Fitting a minibinder to a bacterial cupin

How can a small helical protein hold on to a surface that mixes nonpolar rings, charged side chains and exposed backbone? The target, a bacterial cupin, poses this problem at a site where strands carrying phenylalanine, glutamate and arginine lie beside proline-containing loops.

Target sequence: MVRFIEQPMVIEAAGNTPKFIEEFIGRVNSETKEVSIARMRSPGGWLEPGQTPEFDEYSVVLKGMLQVKTKKQIFQVHAGQAIIISAGEWVQYSTPSDEGAEYFAICIPAFSRGMVHRDK

Starting binder, 86 residues: GKLSKGEKKRIDKLARVIVGRVHQVLLKFGVYPSIKQDLKIYKFAKERFYKATKEDFRKLVKKLFPNASESLIEEAWKEFEKVRNQ

All structures and binding outcomes here are computational estimates, and none has been measured. Each step makes one or two substitutions in the working design, the best variant so far, and is judged against it.

Step 1. Problem: The binder's Arg16, in helix 1, hydrogen-bonds to the backbone of target Gly15, Asn16 and Thr17, while its Ile35, in helix 2, rests against target Arg41 and Pro43. What does R16L/I35L do? Solution: The pair is predicted to be damaging, and the starting design stays. No reliable bound arrangement emerges. Leucine cannot supply arginine's hydrogen bonds, a plausible cause, but this step alone cannot separate the substitutions.

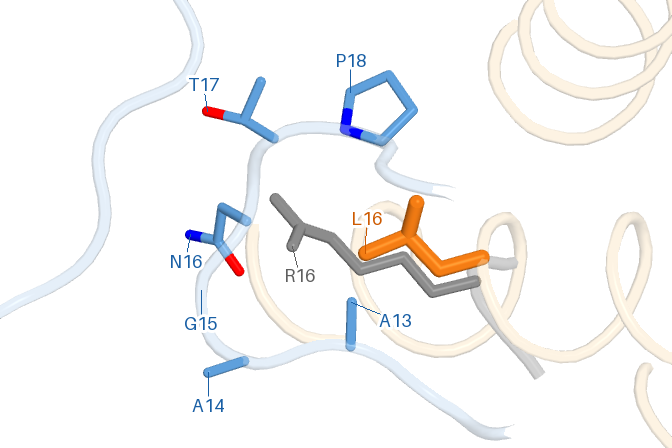
R16L beside target residues Ala13 through Pro18, with the old side chain gray, the new one orange and the target's residues blue. Only one of the repeated predictions is pictured each time, with dashes for its possible hydrogen bonds; the text follows the consensus of the predictions, so the two can differ.

Step 2. Problem: Tyr42, in the binder's helix 2, lies against target Pro18. How does Y42N fare? Solution: The modelled interface deteriorates, so tyrosine stays. The variant cannot be placed on the target with confidence. Aromatic rings pair well with proline, and the small, polar asparagine probably cannot cover the same surface.

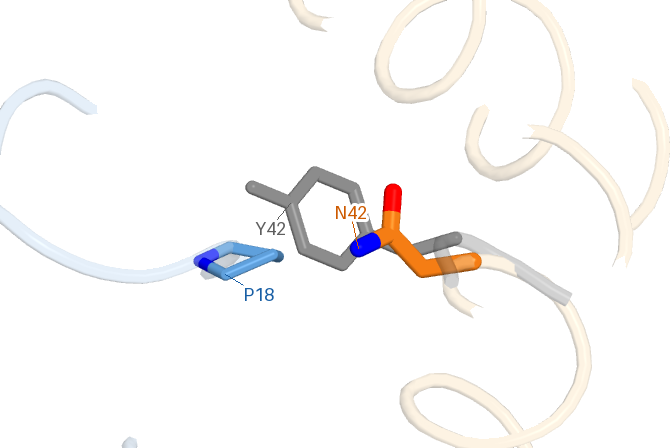
Y42N shown with target Pro18.

Step 3. Problem: Binder Ile35 touches target Arg41 and Pro43. What happens with I35L alone? Solution: It is predicted to be advantageous and enters the working design. Leu35 meets target Phe20, although binder Tyr32 loses its contacts with target Glu22 and Arg39. Moving the side chain's branch outward may help it reach the aromatic ring. The result also points to R16L as the liability in step 1.

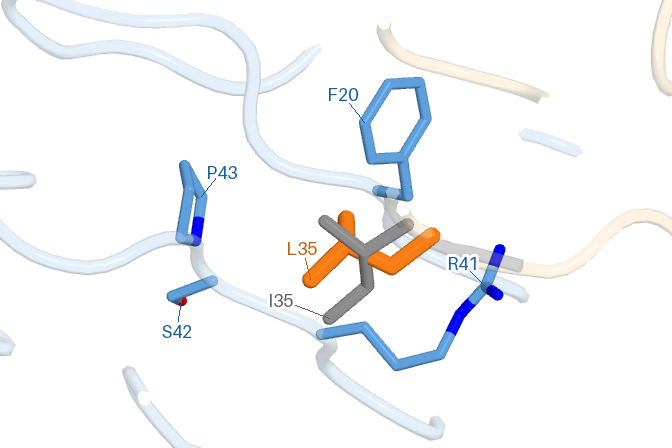
I35L among target Phe20, Arg41, Ser42 and Pro43.

Step 4. Problem: Binder Arg16 bonds to the target's loop backbone, and binder Leu35 now touches target Phe20. What follows from R16D/L35E? Solution: By the model, this variant is far less likely to bind, and it is dropped. Its placement is uncertain. Aspartate cannot donate arginine's hydrogen bonds, and glutamate would bring charge to a nonpolar ring, so either could be responsible.

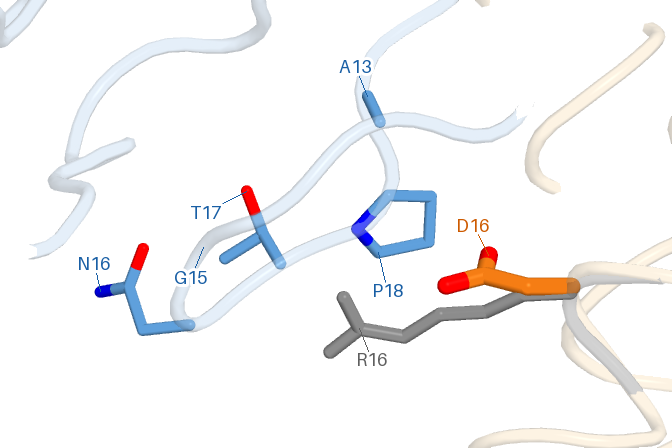
R16D laid onto the earlier design's pose, with target Ala13 and Gly15 through Pro18.

Step 5. Problem: Val19 in the binder's helix 1 touches target Phe20, while Tyr32 in the following loop now has no consistent partner. How does V19A/Y32Q compare? Solution: The modelled interface improves greatly, and both substitutions are carried forward. Ala19 still touches Phe20, and Gln32 hydrogen-bonds to target Glu22 and Arg39. An amide can both donate and accept, suiting those opposite charges, while alanine may ease crowding. Their separate shares are unknown.

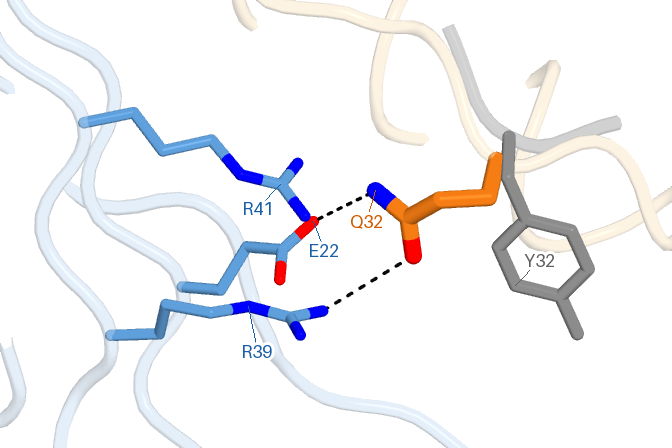
Y32Q near target Glu22, Arg39 and Arg41.

Step 6. Problem: Binder Lys28, in helix 1, only grazes target Gln7, and binder Tyr42 rests on target Pro18. What is the effect of K28N/Y42I? Solution: The pair is predicted to destabilize the complex severely and is set aside. Asn28 finds no lasting contact. Ile42 touches target Pro18 and Phe20, but binder Arg16 loses its hydrogen bonds to the target backbone. The altered packing may shift the binder away from that loop, though neither substitution is isolated.

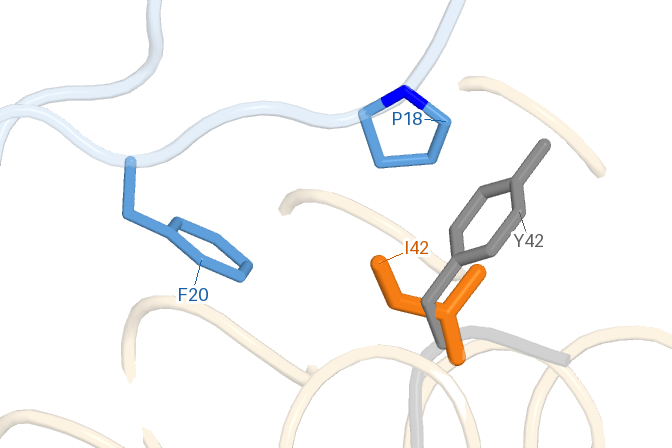
Y42I beside target Pro18 and Phe20.

Step 7. Problem: His23, in the binder's helix 1, sits against target Val10 and hydrogen-bonds to target Glu22. Binder Gln32 bonds to target Glu22 and Arg39. Where does H23M/Q32F lead? Solution: Binding becomes much less likely in the model, and the working design stands. No dependable complex is obtained. Both new side chains lack hydrogen-bond donors, which could leave the carboxylate of Glu22 covered without a partner.

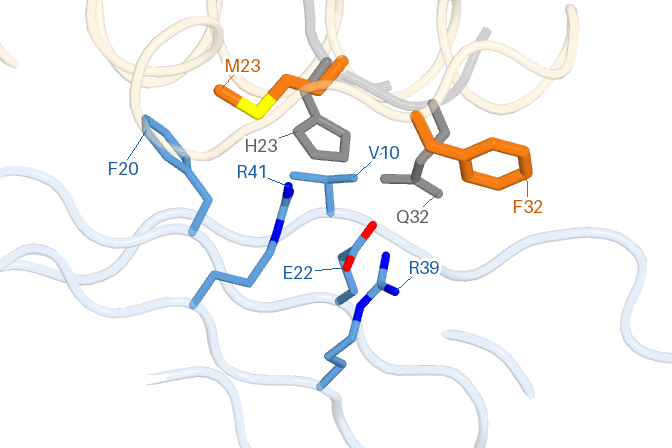
H23M/Q32F with target Val10, Phe20, Glu22, Arg39 and Arg41.

Step 8. Problem: In the binder's helix 2, Asp38 touches target Phe20 and Tyr42 touches target Pro18. What comes of D38E/Y42T? Solution: The combination is predicted to be very damaging and is not kept. The bound geometry is unresolved. Glutamate extends a negative charge near a nonpolar ring, while threonine offers proline much less surface than tyrosine does. Either may contribute.

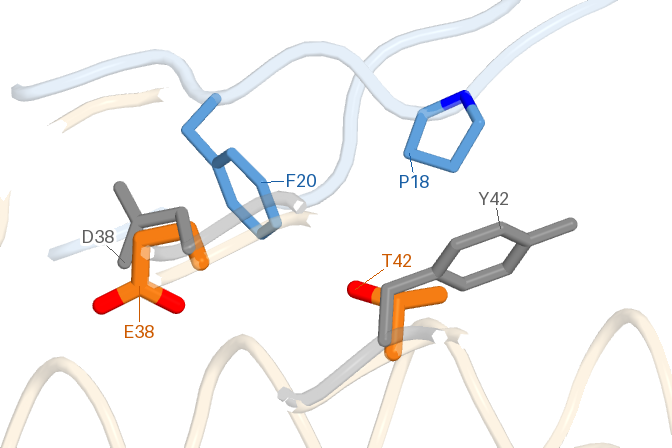
D38E/Y42T alongside target Pro18 and Phe20.

Step 9. Problem: Binder Arg16 and Tyr42 both touch target Pro18, and the arginine also bonds to the adjacent backbone. How does R16L/Y42I turn out? Solution: The modelled interface deteriorates sharply, so both original residues remain. There is no trustworthy structure from which to read new contacts. Both replacements are hydrophobic, which suggests that nonpolar surface alone does not satisfy this target loop.

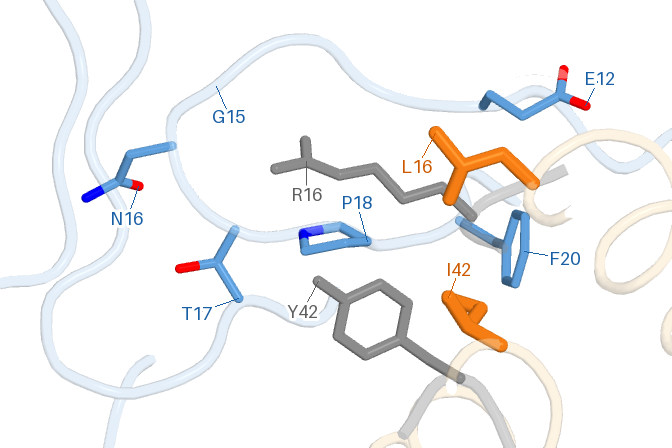
R16L/Y42I with target Glu12, Gly15 through Pro18, and Phe20.

Step 10. Problem: Binder His23 bonds to target Glu22, while binder Leu35 now nestles among target Phe20, Arg41 and Pro43. What does H23E/L35Q bring? Solution: Strong destabilization is predicted, and the pair is discarded. The model settles on no clear binding position. Glu23 might repel the target's Glu22, and Gln35 would put a polar amide where leucine provides nonpolar packing.

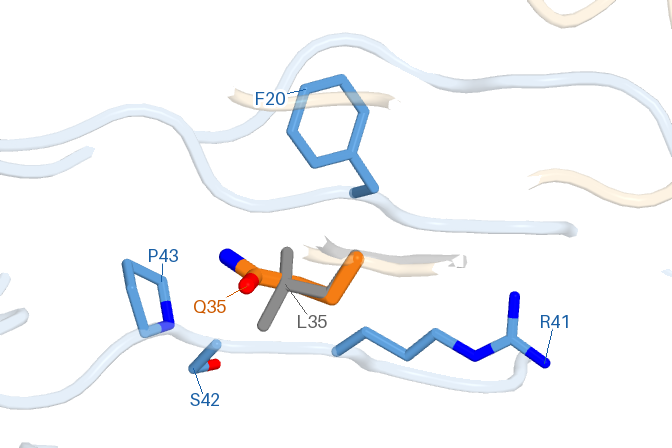
L35Q laid onto the earlier design's pose, with target Phe20, Arg41, Ser42 and Pro43.

Step 11. Problem: Leu27, in the binder's helix 1, covers target Pro8, and binder Leu35 contacts target Phe20, Arg41 and Pro43. How does L27E/L35M perform? Solution: The model makes it far less likely to bind, and both leucines stay. Its contacts cannot be assigned reliably. Placing a charge against proline is chemically the more drastic change, but flexible methionine may also fit less well.

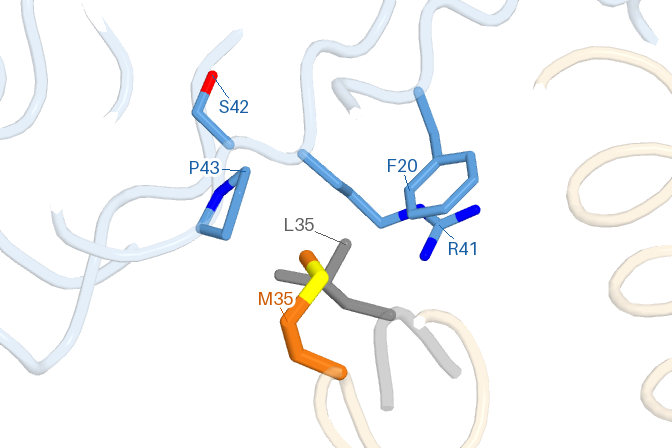
L35M among target Phe20, Arg41, Ser42 and Pro43.

Step 12. Problem: Binder Asp38 lies against target Phe20, whereas Ser71, in the binder's helix 4, makes no regular target contact. What results from D38L/S71E? Solution: The pair is predicted to stabilize the complex and joins the working design. Leu38 touches Phe20, Glu71 remains without a target partner, and binder Gln32 loses its bond to target Glu22. Replacing a carboxylate with hydrocarbon beside the ring is the likelier explanation, although an indirect effect of Glu71 is possible.

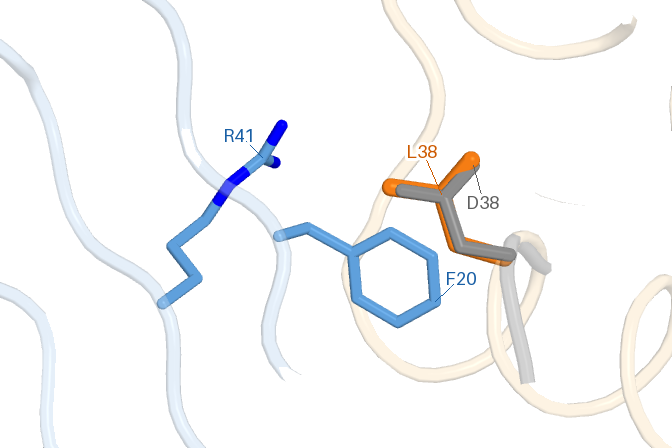
D38L next to target Phe20 and Arg41.

Step 13. Problem: Binder Arg16 still bonds to the backbone of target Gly15, Asn16 and Thr17, and leans on Thr17 and Pro18. What does R16Q change? Solution: This single substitution is predicted to be highly damaging, so arginine is retained. Gln16 touches Pro18 but makes none of those bonds, and binder Leu39 loses contact with Pro18. Polarity alone seems insufficient: the loop probably calls for arginine's reach and its cluster of donors.

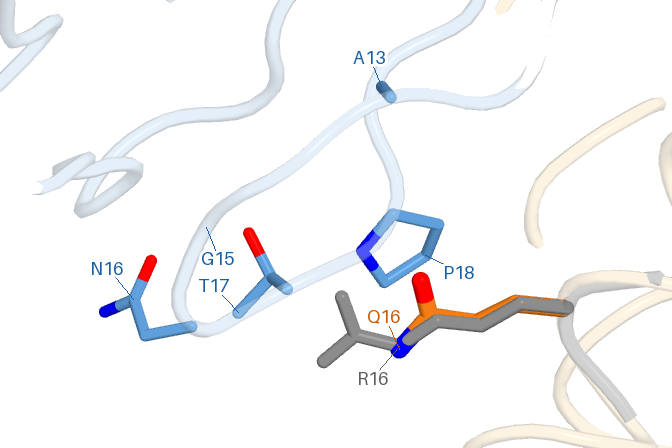
R16Q with target Ala13 and Gly15 through Pro18.

Step 14. Problem: With binder Arg16 on that same backbone and binder Tyr42 on target Pro18, how does R16N/Y42I compare? Solution: The modelled interface deteriorates greatly, and neither substitution is adopted. The binder's new Asn16 merely brushes Pro18, while Ile42 touches target Pro18 and Phe20. Binder Ala19 and Leu35 lose their contacts with target Phe20 and Arg41, respectively. Asparagine is probably too short to bridge to the loop, and isoleucine's added contact does not rescue the pair.

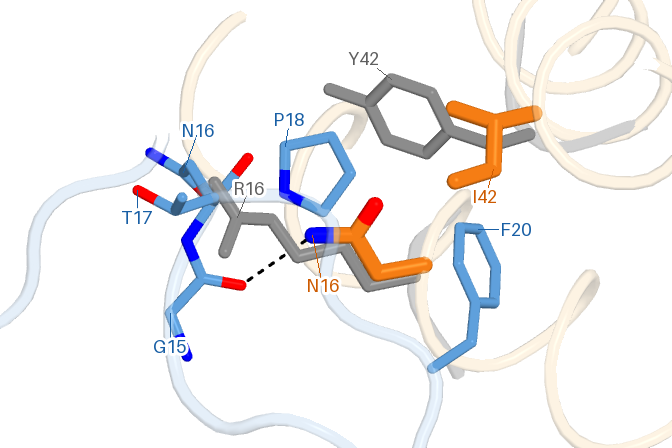
R16N/Y42I near target Gly15 through Pro18 and Phe20.

Step 15. Problem: Gln24, in the binder's helix 1, hydrogen-bonds to the backbone of target Pro8 and Val10 and lies along target Met9 and Val10. What happens with Q24V? Solution: The variant is much less likely to bind, by the model, and glutamine stays. Val24 keeps only the packing against Val10. Binder Ala19 also parts from target Phe20, and binder Lys28 loses its backbone bond to target Gln7. The glutamine amide probably helps hold the whole helix in position.

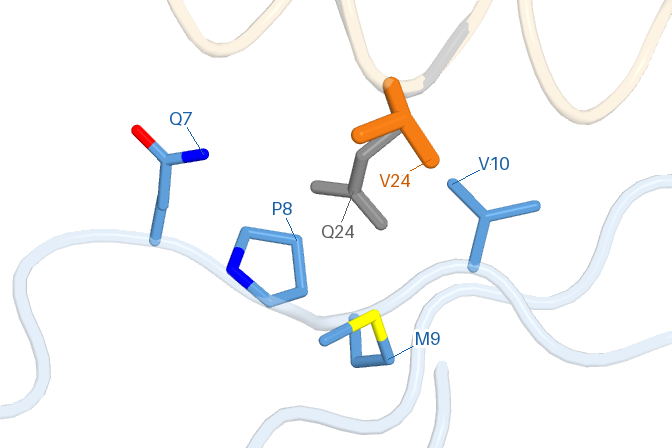
Q24V beside target Gln7, Pro8, Met9 and Val10.

Step 16. Problem: Binder Leu27 rests on target Pro8. How does L27T fare? Solution: It is predicted to destabilize the complex, leaving the working design unchanged. Thr27 touches both Gln7 and Pro8 of the target, so the contacts alone do not explain the result. Leucine's larger nonpolar surface may cover proline better.

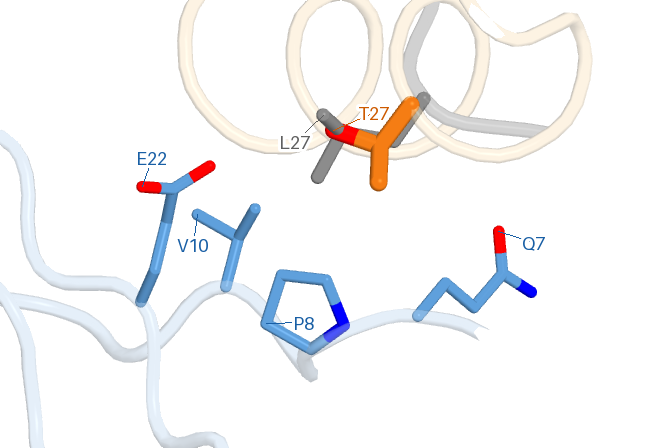
L27T with target Gln7, Pro8, Val10 and Glu22.

The best design overall comes from step 12 and carries V19A/Y32Q/I35L/D38L/S71E. Its interface is modelled with confidence, and it is predicted to be far more likely to bind than the start.

Final sequence: GKLSKGEKKRIDKLARVIAGRVHQVLLKFGVQPSLKQLLKIYKFAKERFYKATKEDFRKLVKKLFPNASEELIEEAWKEFEKVRNQ

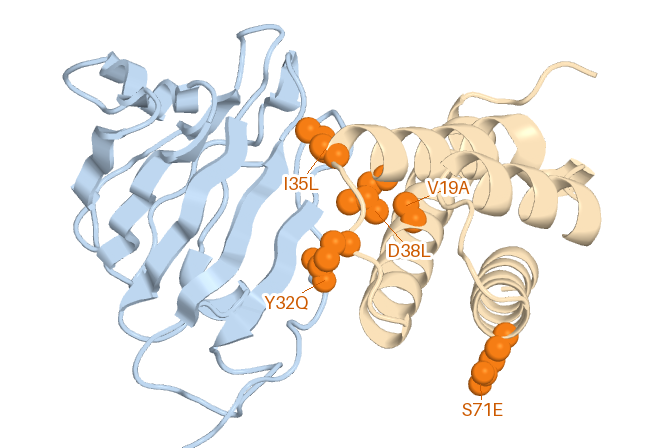
The whole final complex, with the target pale blue, the binder pale orange and side chains that differ from the start as orange spheres.

The predictions favor a binder whose helix 1 supplies well-placed hydrogen bonds: Arg16 to the target backbone from Gly15 to Thr17, Gln24 to the backbone of target Pro8 and Val10, and His23 to target Glu22. Single substitutions support Arg16 and Gln24, whereas His23 is tested only in pairs.

Around these anchors, they favor nonpolar packing. Binder Ala19, Leu35, Leu38 and Leu39 gather around target Phe20, binder Leu27 covers target Pro8, and the binder's aromatic Tyr42 meets target Pro18. Ala19 and Leu38 each arrive with a second substitution, so their individual value is uncertain. The same holds for their companions Gln32 and Glu71, which have no steady target contact in the final model.

The predictions argue against shortening binder position 16, removing the amide at 24 or putting threonine at 27. Every variant lacking the ring at 42 also fares worse. Paired substitutions suggest, less firmly, keeping acidic side chains away from binder positions 16, 23, 27 and 35.